Mutations in a nanobody designed against a Marinobacterium carrier domain-containing protein

The nanobody covered a mostly helical surface of its target, a carrier domain-containing protein from Marinobacterium. On this surface a phenylalanine, a valine and two alanines lay around an arginine, with acidic residues at the edges. All structures and outcomes described here came from a structure prediction model, and real binding may differ.

Target sequence: MNETAKNSEQILAILKRELGNIAPEADLDALEPSLDVREELDIDSFDFVRYIAAVCETLETDVPEQDYIEFSTLERAQRYLLR

Starting nanobody: QVQLQESGGGLVQAGGSLRLSCAASGSISSLDIMGWYRQAPGKEREFVAAIIGDEYPKYADSVKGRFTISRDNAKNTVYLQMNSLKPEDTAVYYCAVTGLFSPTPQYWGQGTQVTVSS

This is the structural model for those sequences.
Amino acid sequence: MNETAKNSEQILAILKRELGNIAPEADLDALEPSLDVREELDIDSFDFVRYIAAVCETLETDVPEQDYIEFSTLERAQRYLLR
Amino acid sequence: QVQLQESGGGLVQAGGSLRLSCAASGSISSLDIMGWYRQAPGKEREFVAAIIGDEYPKYADSVKGRFTISRDNAKNTVYLQMNSLKPEDTAVYYCAVTGLFSPTPQYWGQGTQVTVSS
């Protein structure tokens, strides 16, 4: 386990924090993890890419563009980042 | 350190078109945000358009459908194609670079005047 490895709870917290920076008016504790964050929070593709980039910087990881779809829901992103 | 040089401004009749260019020199990532802001006399500087890389544009509502932003990452140059220009578009247009993780632009150009006559 490296120093940047995170457990499932830590990853979810990081996802919510960075999503809140893009959508500061959102109630992220009320956001169901299976729902599409772009639709629920009205996030355009520009801000969606910034969200993913911020998560990647925090976790010191790289997510190729073809995998951005995995960030469409909190639970998909969490599962993707745990692999 | 980044330096930005705008070009392409000028005088044009309403309904006309202009294409602005902005070349960046210095250290800039292909994923940094390049964009355009404008300031009319007596008004605050306002966002016009920005792009991440060469694929993810964003536009102010007032210019959607009329302006198109594009970027040549190999040349570190951003373009703003302005069509169907209106007198309300008259302003100094500034090129800006924002780091992908930064909330506001870090570097600004000197500006280029766009004047749209009725």

Residues are numbered sequentially along each chain, not by an antibody scheme. Each step altered the best design so far, called the baseline.

In step 1, the binder mutations G99F and S102K in CDR3 were predicted to be tolerated, leaving the baseline unchanged. Position 99 only grazed target R50 with either residue. Position 102 kept its hydrogen bond to R50, probably because a bond made through the backbone depends little on the side chain.

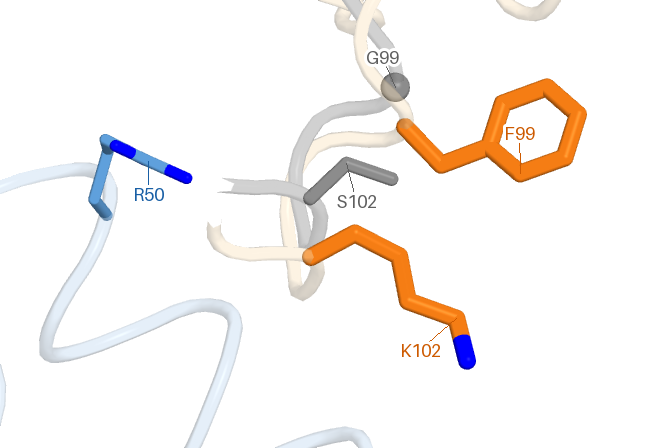
G99F and S102K near target R50, with old side chains in gray, new ones in orange and target residues in blue. Throughout, dashed lines are the polar contacts of just the one model drawn; the discussion ignores those that don't recur across predictions.

Step 2, Y56T in CDR2, was expected to hurt greatly and was discarded. The tyrosine had rested against target V49 and E65 and hydrogen-bonded to E65. Losing these contacts may have mattered, but the variant could not be placed reliably on the target.

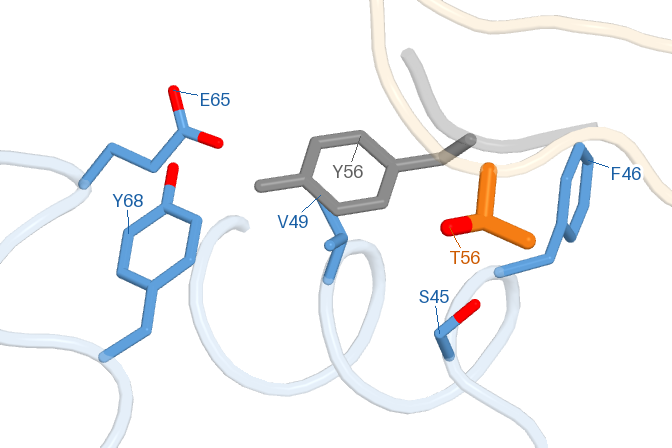
Y56T laid onto the baseline pose, with target S45, F46, V49, E65 and Y68.

Step 3 combined I52R and Y56A, and the predicted effect was strongly negative, so neither was kept. Binder I52 had lain against target F46 and V49, and binder Y56 against V49 and E65. No dependable binding mode emerged. A charge beside this hydrophobic patch, loss of the tyrosine, or both could have been responsible.

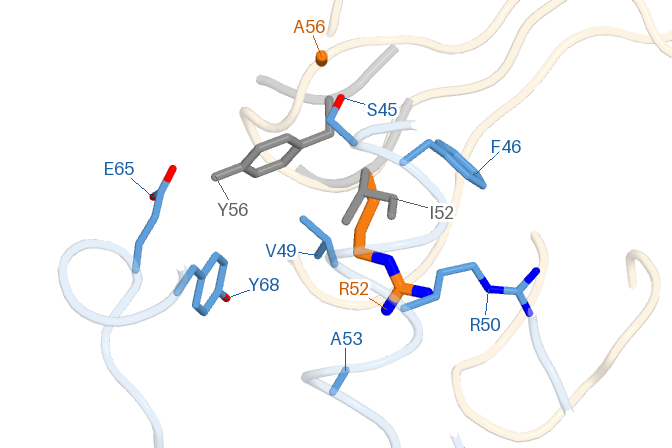
I52R and Y56A laid onto the baseline pose, with target S45, F46, V49, R50, A53, E65 and Y68.

L100R and S102Q, in step 4, were predicted to be harmless but brought no gain and were not adopted. Binder position 100 exchanged packing on target A53 for a salt bridge with D62, and both positions kept their backbone hydrogen bonds to R50. Binder I52 gained contact with R50, while F101 lost contact with target A54. These changes may have offset one another.

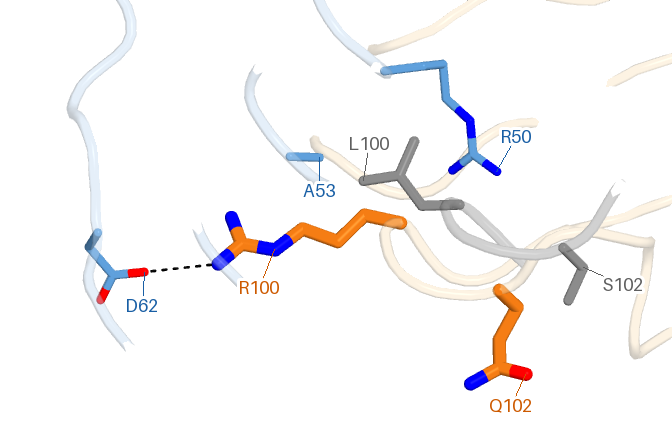
L100R and S102Q with target R50, A53 and D62.

In step 5, F101R was predicted to be advantageous and entered the baseline. The phenylalanine had lain across target A53, A54 and E57. The arginine formed salt bridges with target E18 and E57 and hydrogen bonds to T58 and the backbone of A54, suggesting that a long, positive side chain suited this acidic edge better than an aromatic ring. Elsewhere, binder I52 and G99 engaged target R50 and L100 reached A54, although binder K58 lost its salt bridge with target D47.

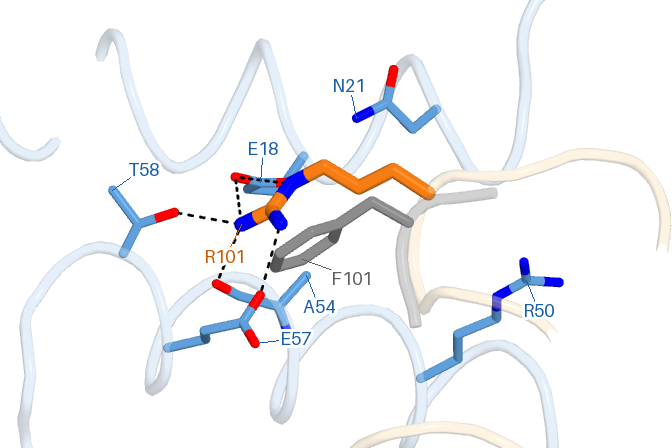
F101R, with the old binder laid onto the new pose, beside target E18, N21, R50, A54, E57 and T58.

Step 6, A50F, was predicted to be very damaging and was dropped. The binder's alanine had packed against target F46, and the variant had no trustworthy pose. The space that held a methyl group was probably too small for a ring.

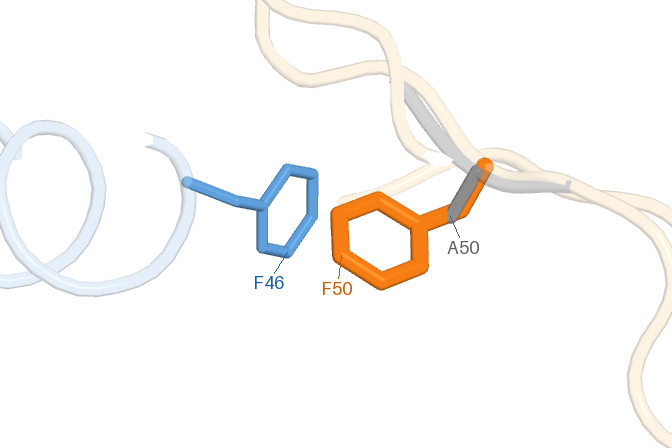
A50F laid onto the baseline pose, with target F46.

Step 7 paired L31Q with A50S and was expected to hurt, so the baseline stood. Binder L31 in CDR1 had packed against target E57, whereas the glutamine only brushed A53. The serine retained little of the alanine's contact with target F46. Both mutations replaced nonpolar packing residues with polar ones, and their contributions could not be separated.

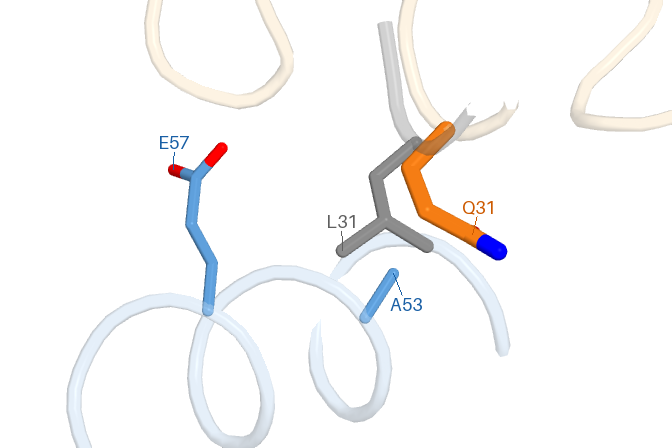
L31Q with target A53 and E57.

For E55R and Y56S in step 8, the predicted effect was positive, and both were carried forward. Binder E55 had sat near the similarly charged target E65; the arginine removed that pairing and hydrogen-bonded to target Y68. The serine still touched V49 but gave up the tyrosine's contacts with E65 and Y68, and binder L100 gained packing on E57. Given step 2, relief of charge repulsion may have made the tyrosine dispensable, although neither mutation was tested alone.

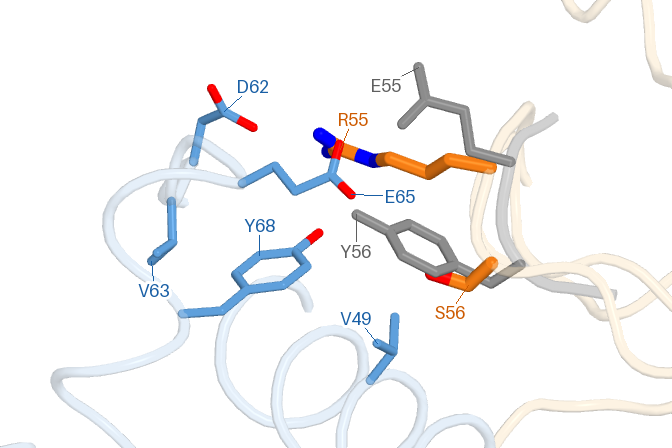
E55R and Y56S with target V49, D62, V63, E65 and Y68.

In step 9, I51M and P57G were predicted to be harmful and were set aside. Both binder positions had only skimmed target F46; the methionine still did, while the glycine made no lasting contact. These small differences did not explain the result, though replacing proline with glycine could have loosened CDR2.

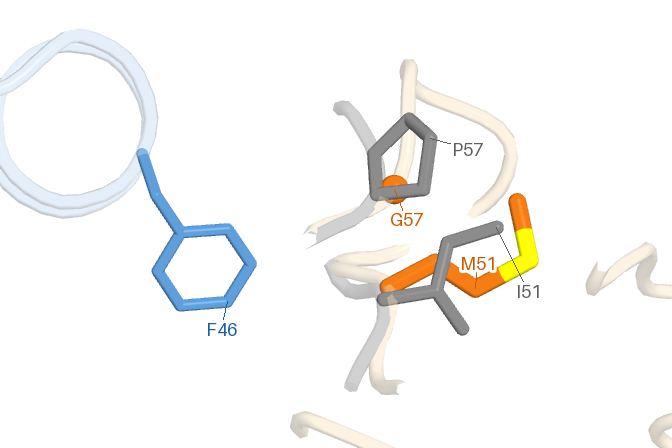
I51M and P57G with target F46.

Step 10 introduced S29R and S102A, with a neutral predicted effect and no change of baseline. Binder R29 made a salt bridge with target E57, which the serine had hardly reached, but L31 lost its packing there, perhaps cancelling the gain. The alanine preserved the backbone hydrogen bond to target R50.

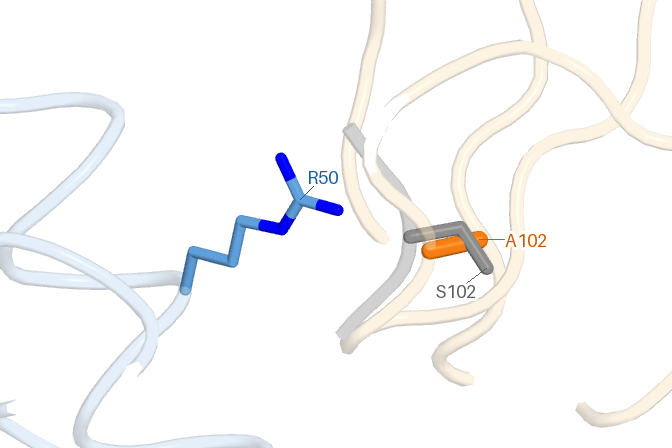
S102A with target R50.

P57T and R101F, in step 11, were expected to hurt severely and were rejected. Binder P57 had been marginally in contact with target F46, whereas R101 had bonded to E18, A54, E57 and T58. The variant's position on the target was uncertain. Harm from losing the arginine would agree with step 5, but loss of the proline may also have contributed.

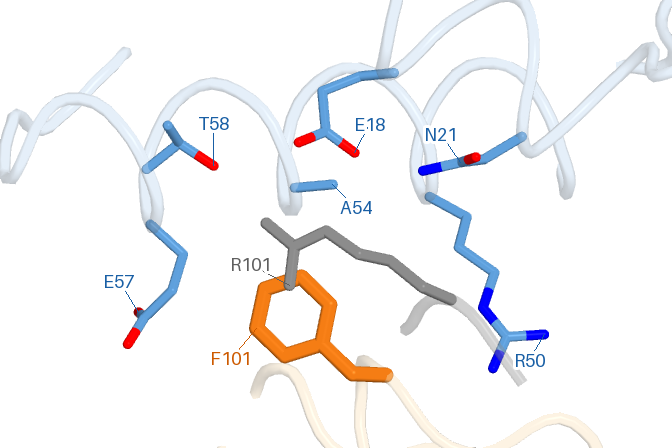
R101F with target E18, N21, R50, A54, E57 and T58.

In step 12, S56D and S102H were predicted to be highly damaging and were not kept. The aspartate maintained packing on target V49 but brought a negative charge near E65, a plausible source of repulsion. The histidine kept the backbone bond to target R50, yet binder G99 lost its own bond to R50 and L100 lost contact with E57, so CDR3 may also have been disturbed.

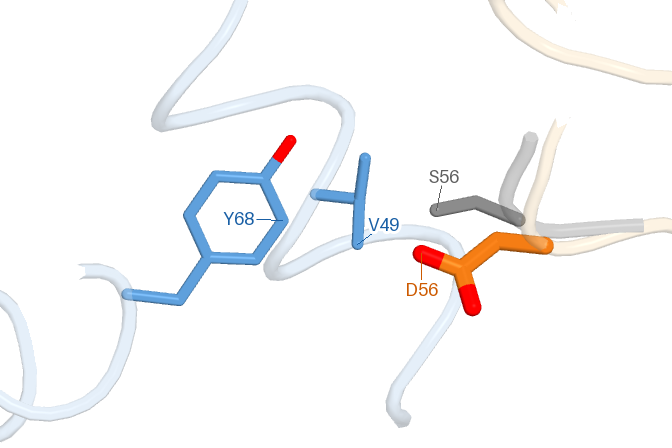
S56D with target V49 and Y68.

Step 13 combined I33P and P103D, which were expected to help and joined the baseline. Binder I33 had packed against target F46 and R50, and the proline kept only F46. Position 103, previously without a stable contact, formed a salt bridge with R50, a likely but unisolated source of the gain. Binder L100 also settled against R50 and R101 against A54, while L31 lost packing on E57 and S56 on V49. Binder D32 no longer lay near the like-charged E57, but binder D54 came close to target E65.

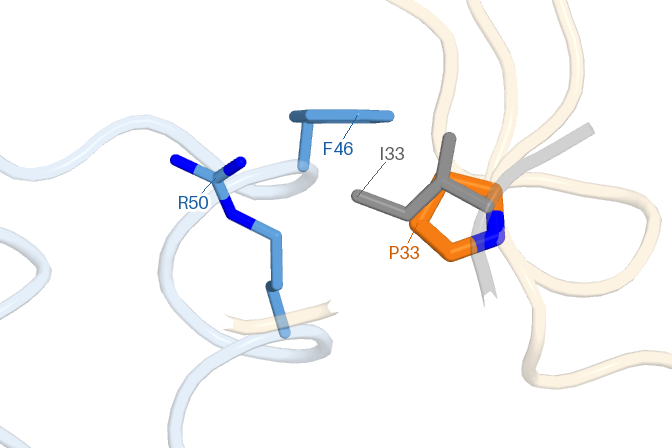
I33P with target F46 and R50.

The predicted effect of S56Q in step 14 was negative, and serine was retained. It had lightly touched target S45, F46 and V49. The glutamine packed against V49, but binder R55 lost its packing on target E65 and L100 on E57. The local gain apparently came at the expense of the fit elsewhere.

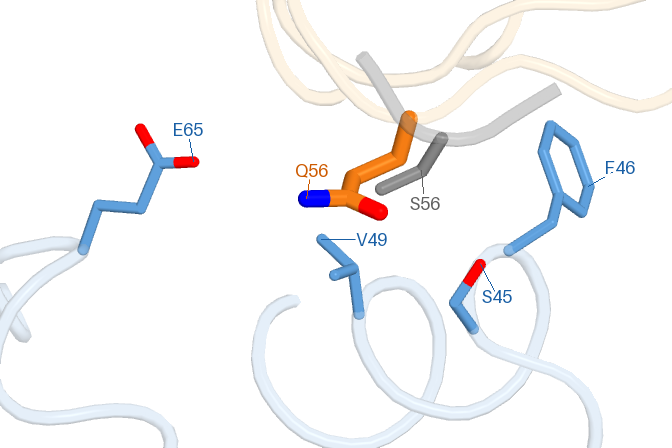
S56Q with target S45, F46, V49 and E65.

In step 15, L100M was predicted to be harmful, so leucine stayed. Both side chains contacted target A53, A54 and E57, but the methionine made a backbone hydrogen bond to R50 in place of the leucine's packing. The branched side chain may have fitted better beside R50 in this baseline.

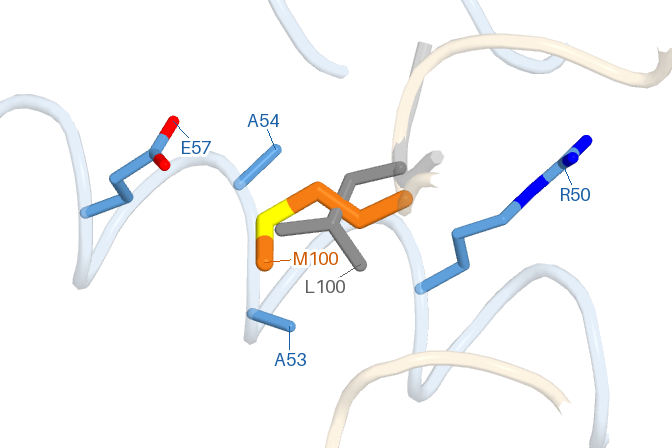
L100M with target R50, A53, A54 and E57.

Step 16, S56G with K58R, had a strongly negative predicted effect and was discarded. Contacts at binder position 56 stayed faint, and P57 gained a backbone hydrogen bond to target S45. Like the lysine, R58 formed salt bridges with target D44 and D47 and lay against F46, but it also approached the positive R50. That repulsion, or added flexibility from glycine, might account for the loss.

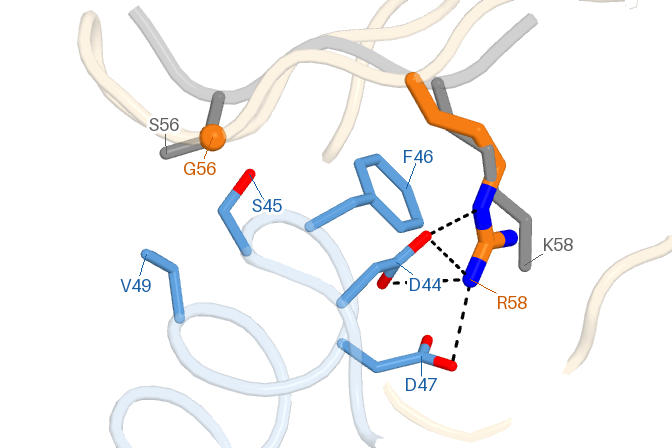
S56G and K58R with target D44, S45, F46, D47 and V49.

In step 17, I52F was expected to hurt substantially and was not adopted. The ring kept the isoleucine's contacts with target F46, V49 and R50 and extended to A53. Binder L31 lost its contact with A53, while S102 regained a backbone bond to R50. The contacts did not account for so large a drop, although the ring may have crowded the interface.

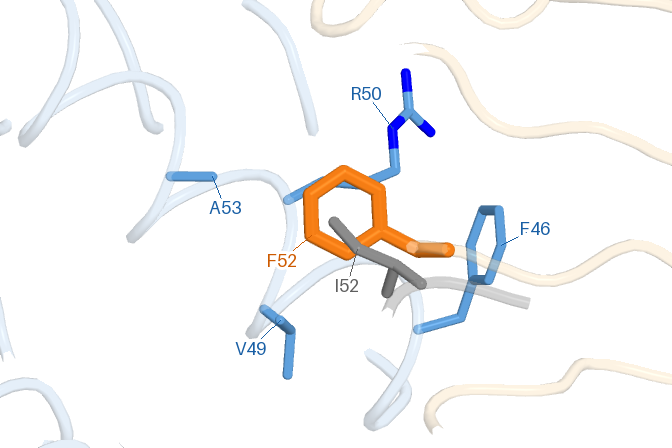
I52F with target F46, V49, R50 and A53.

The best design was the baseline from step 13, carrying I33P, E55R, Y56S, F101R and P103D. Together these mutations were predicted to be highly advantageous over the starting nanobody, and the interface was modelled with moderate confidence.

Final nanobody: QVQLQESGGGLVQAGGSLRLSCAASGSISSLDPMGWYRQAPGKEREFVAAIIGDRSPKYADSVKGRFTISRDNAKNTVYLQMNSLKPEDTAVYYCAVTGLRSDTPQYWGQGTQVTVSS

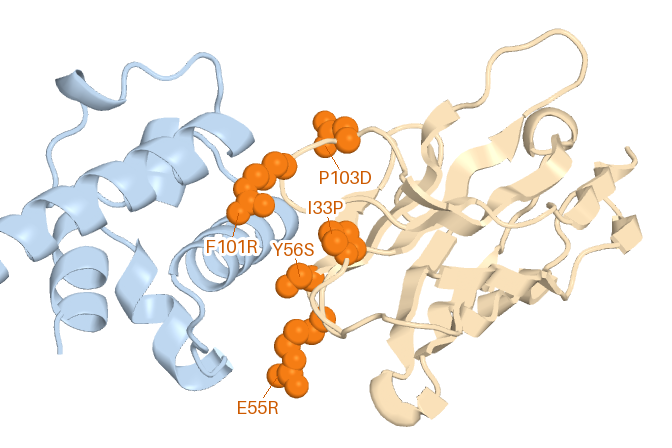
The final complex, with the target in pale blue, the binder in pale orange and side chains that differ from the start as orange spheres.

Overall, the predictions favored compact nonpolar residues at the center of the site and complementary charges around them. Binder P33, A50 and I52 covered target F46, with I52 also reaching V49 and R50, while L100 lay along R50, A53, A54 and E57. Positive binder side chains met the target's acidic edges: R101 at E18 and E57, K58 at D44 and D47, and R55 in a salt bridge with E65. The acidic binder D103 paired with target R50. Once R55 was present, designs with serine at position 56 fared best, and position 102, which bonded through its backbone, accepted several side chains.

The predictions disfavored phenylalanine at binder positions 50 and 52, glutamine at 56 and methionine at 100. Paired mutations argued, less firmly, against adding negative charge near target E65, placing positive charge near target R50, or replacing binder P57. A new contact was often no advantage when it displaced an existing one.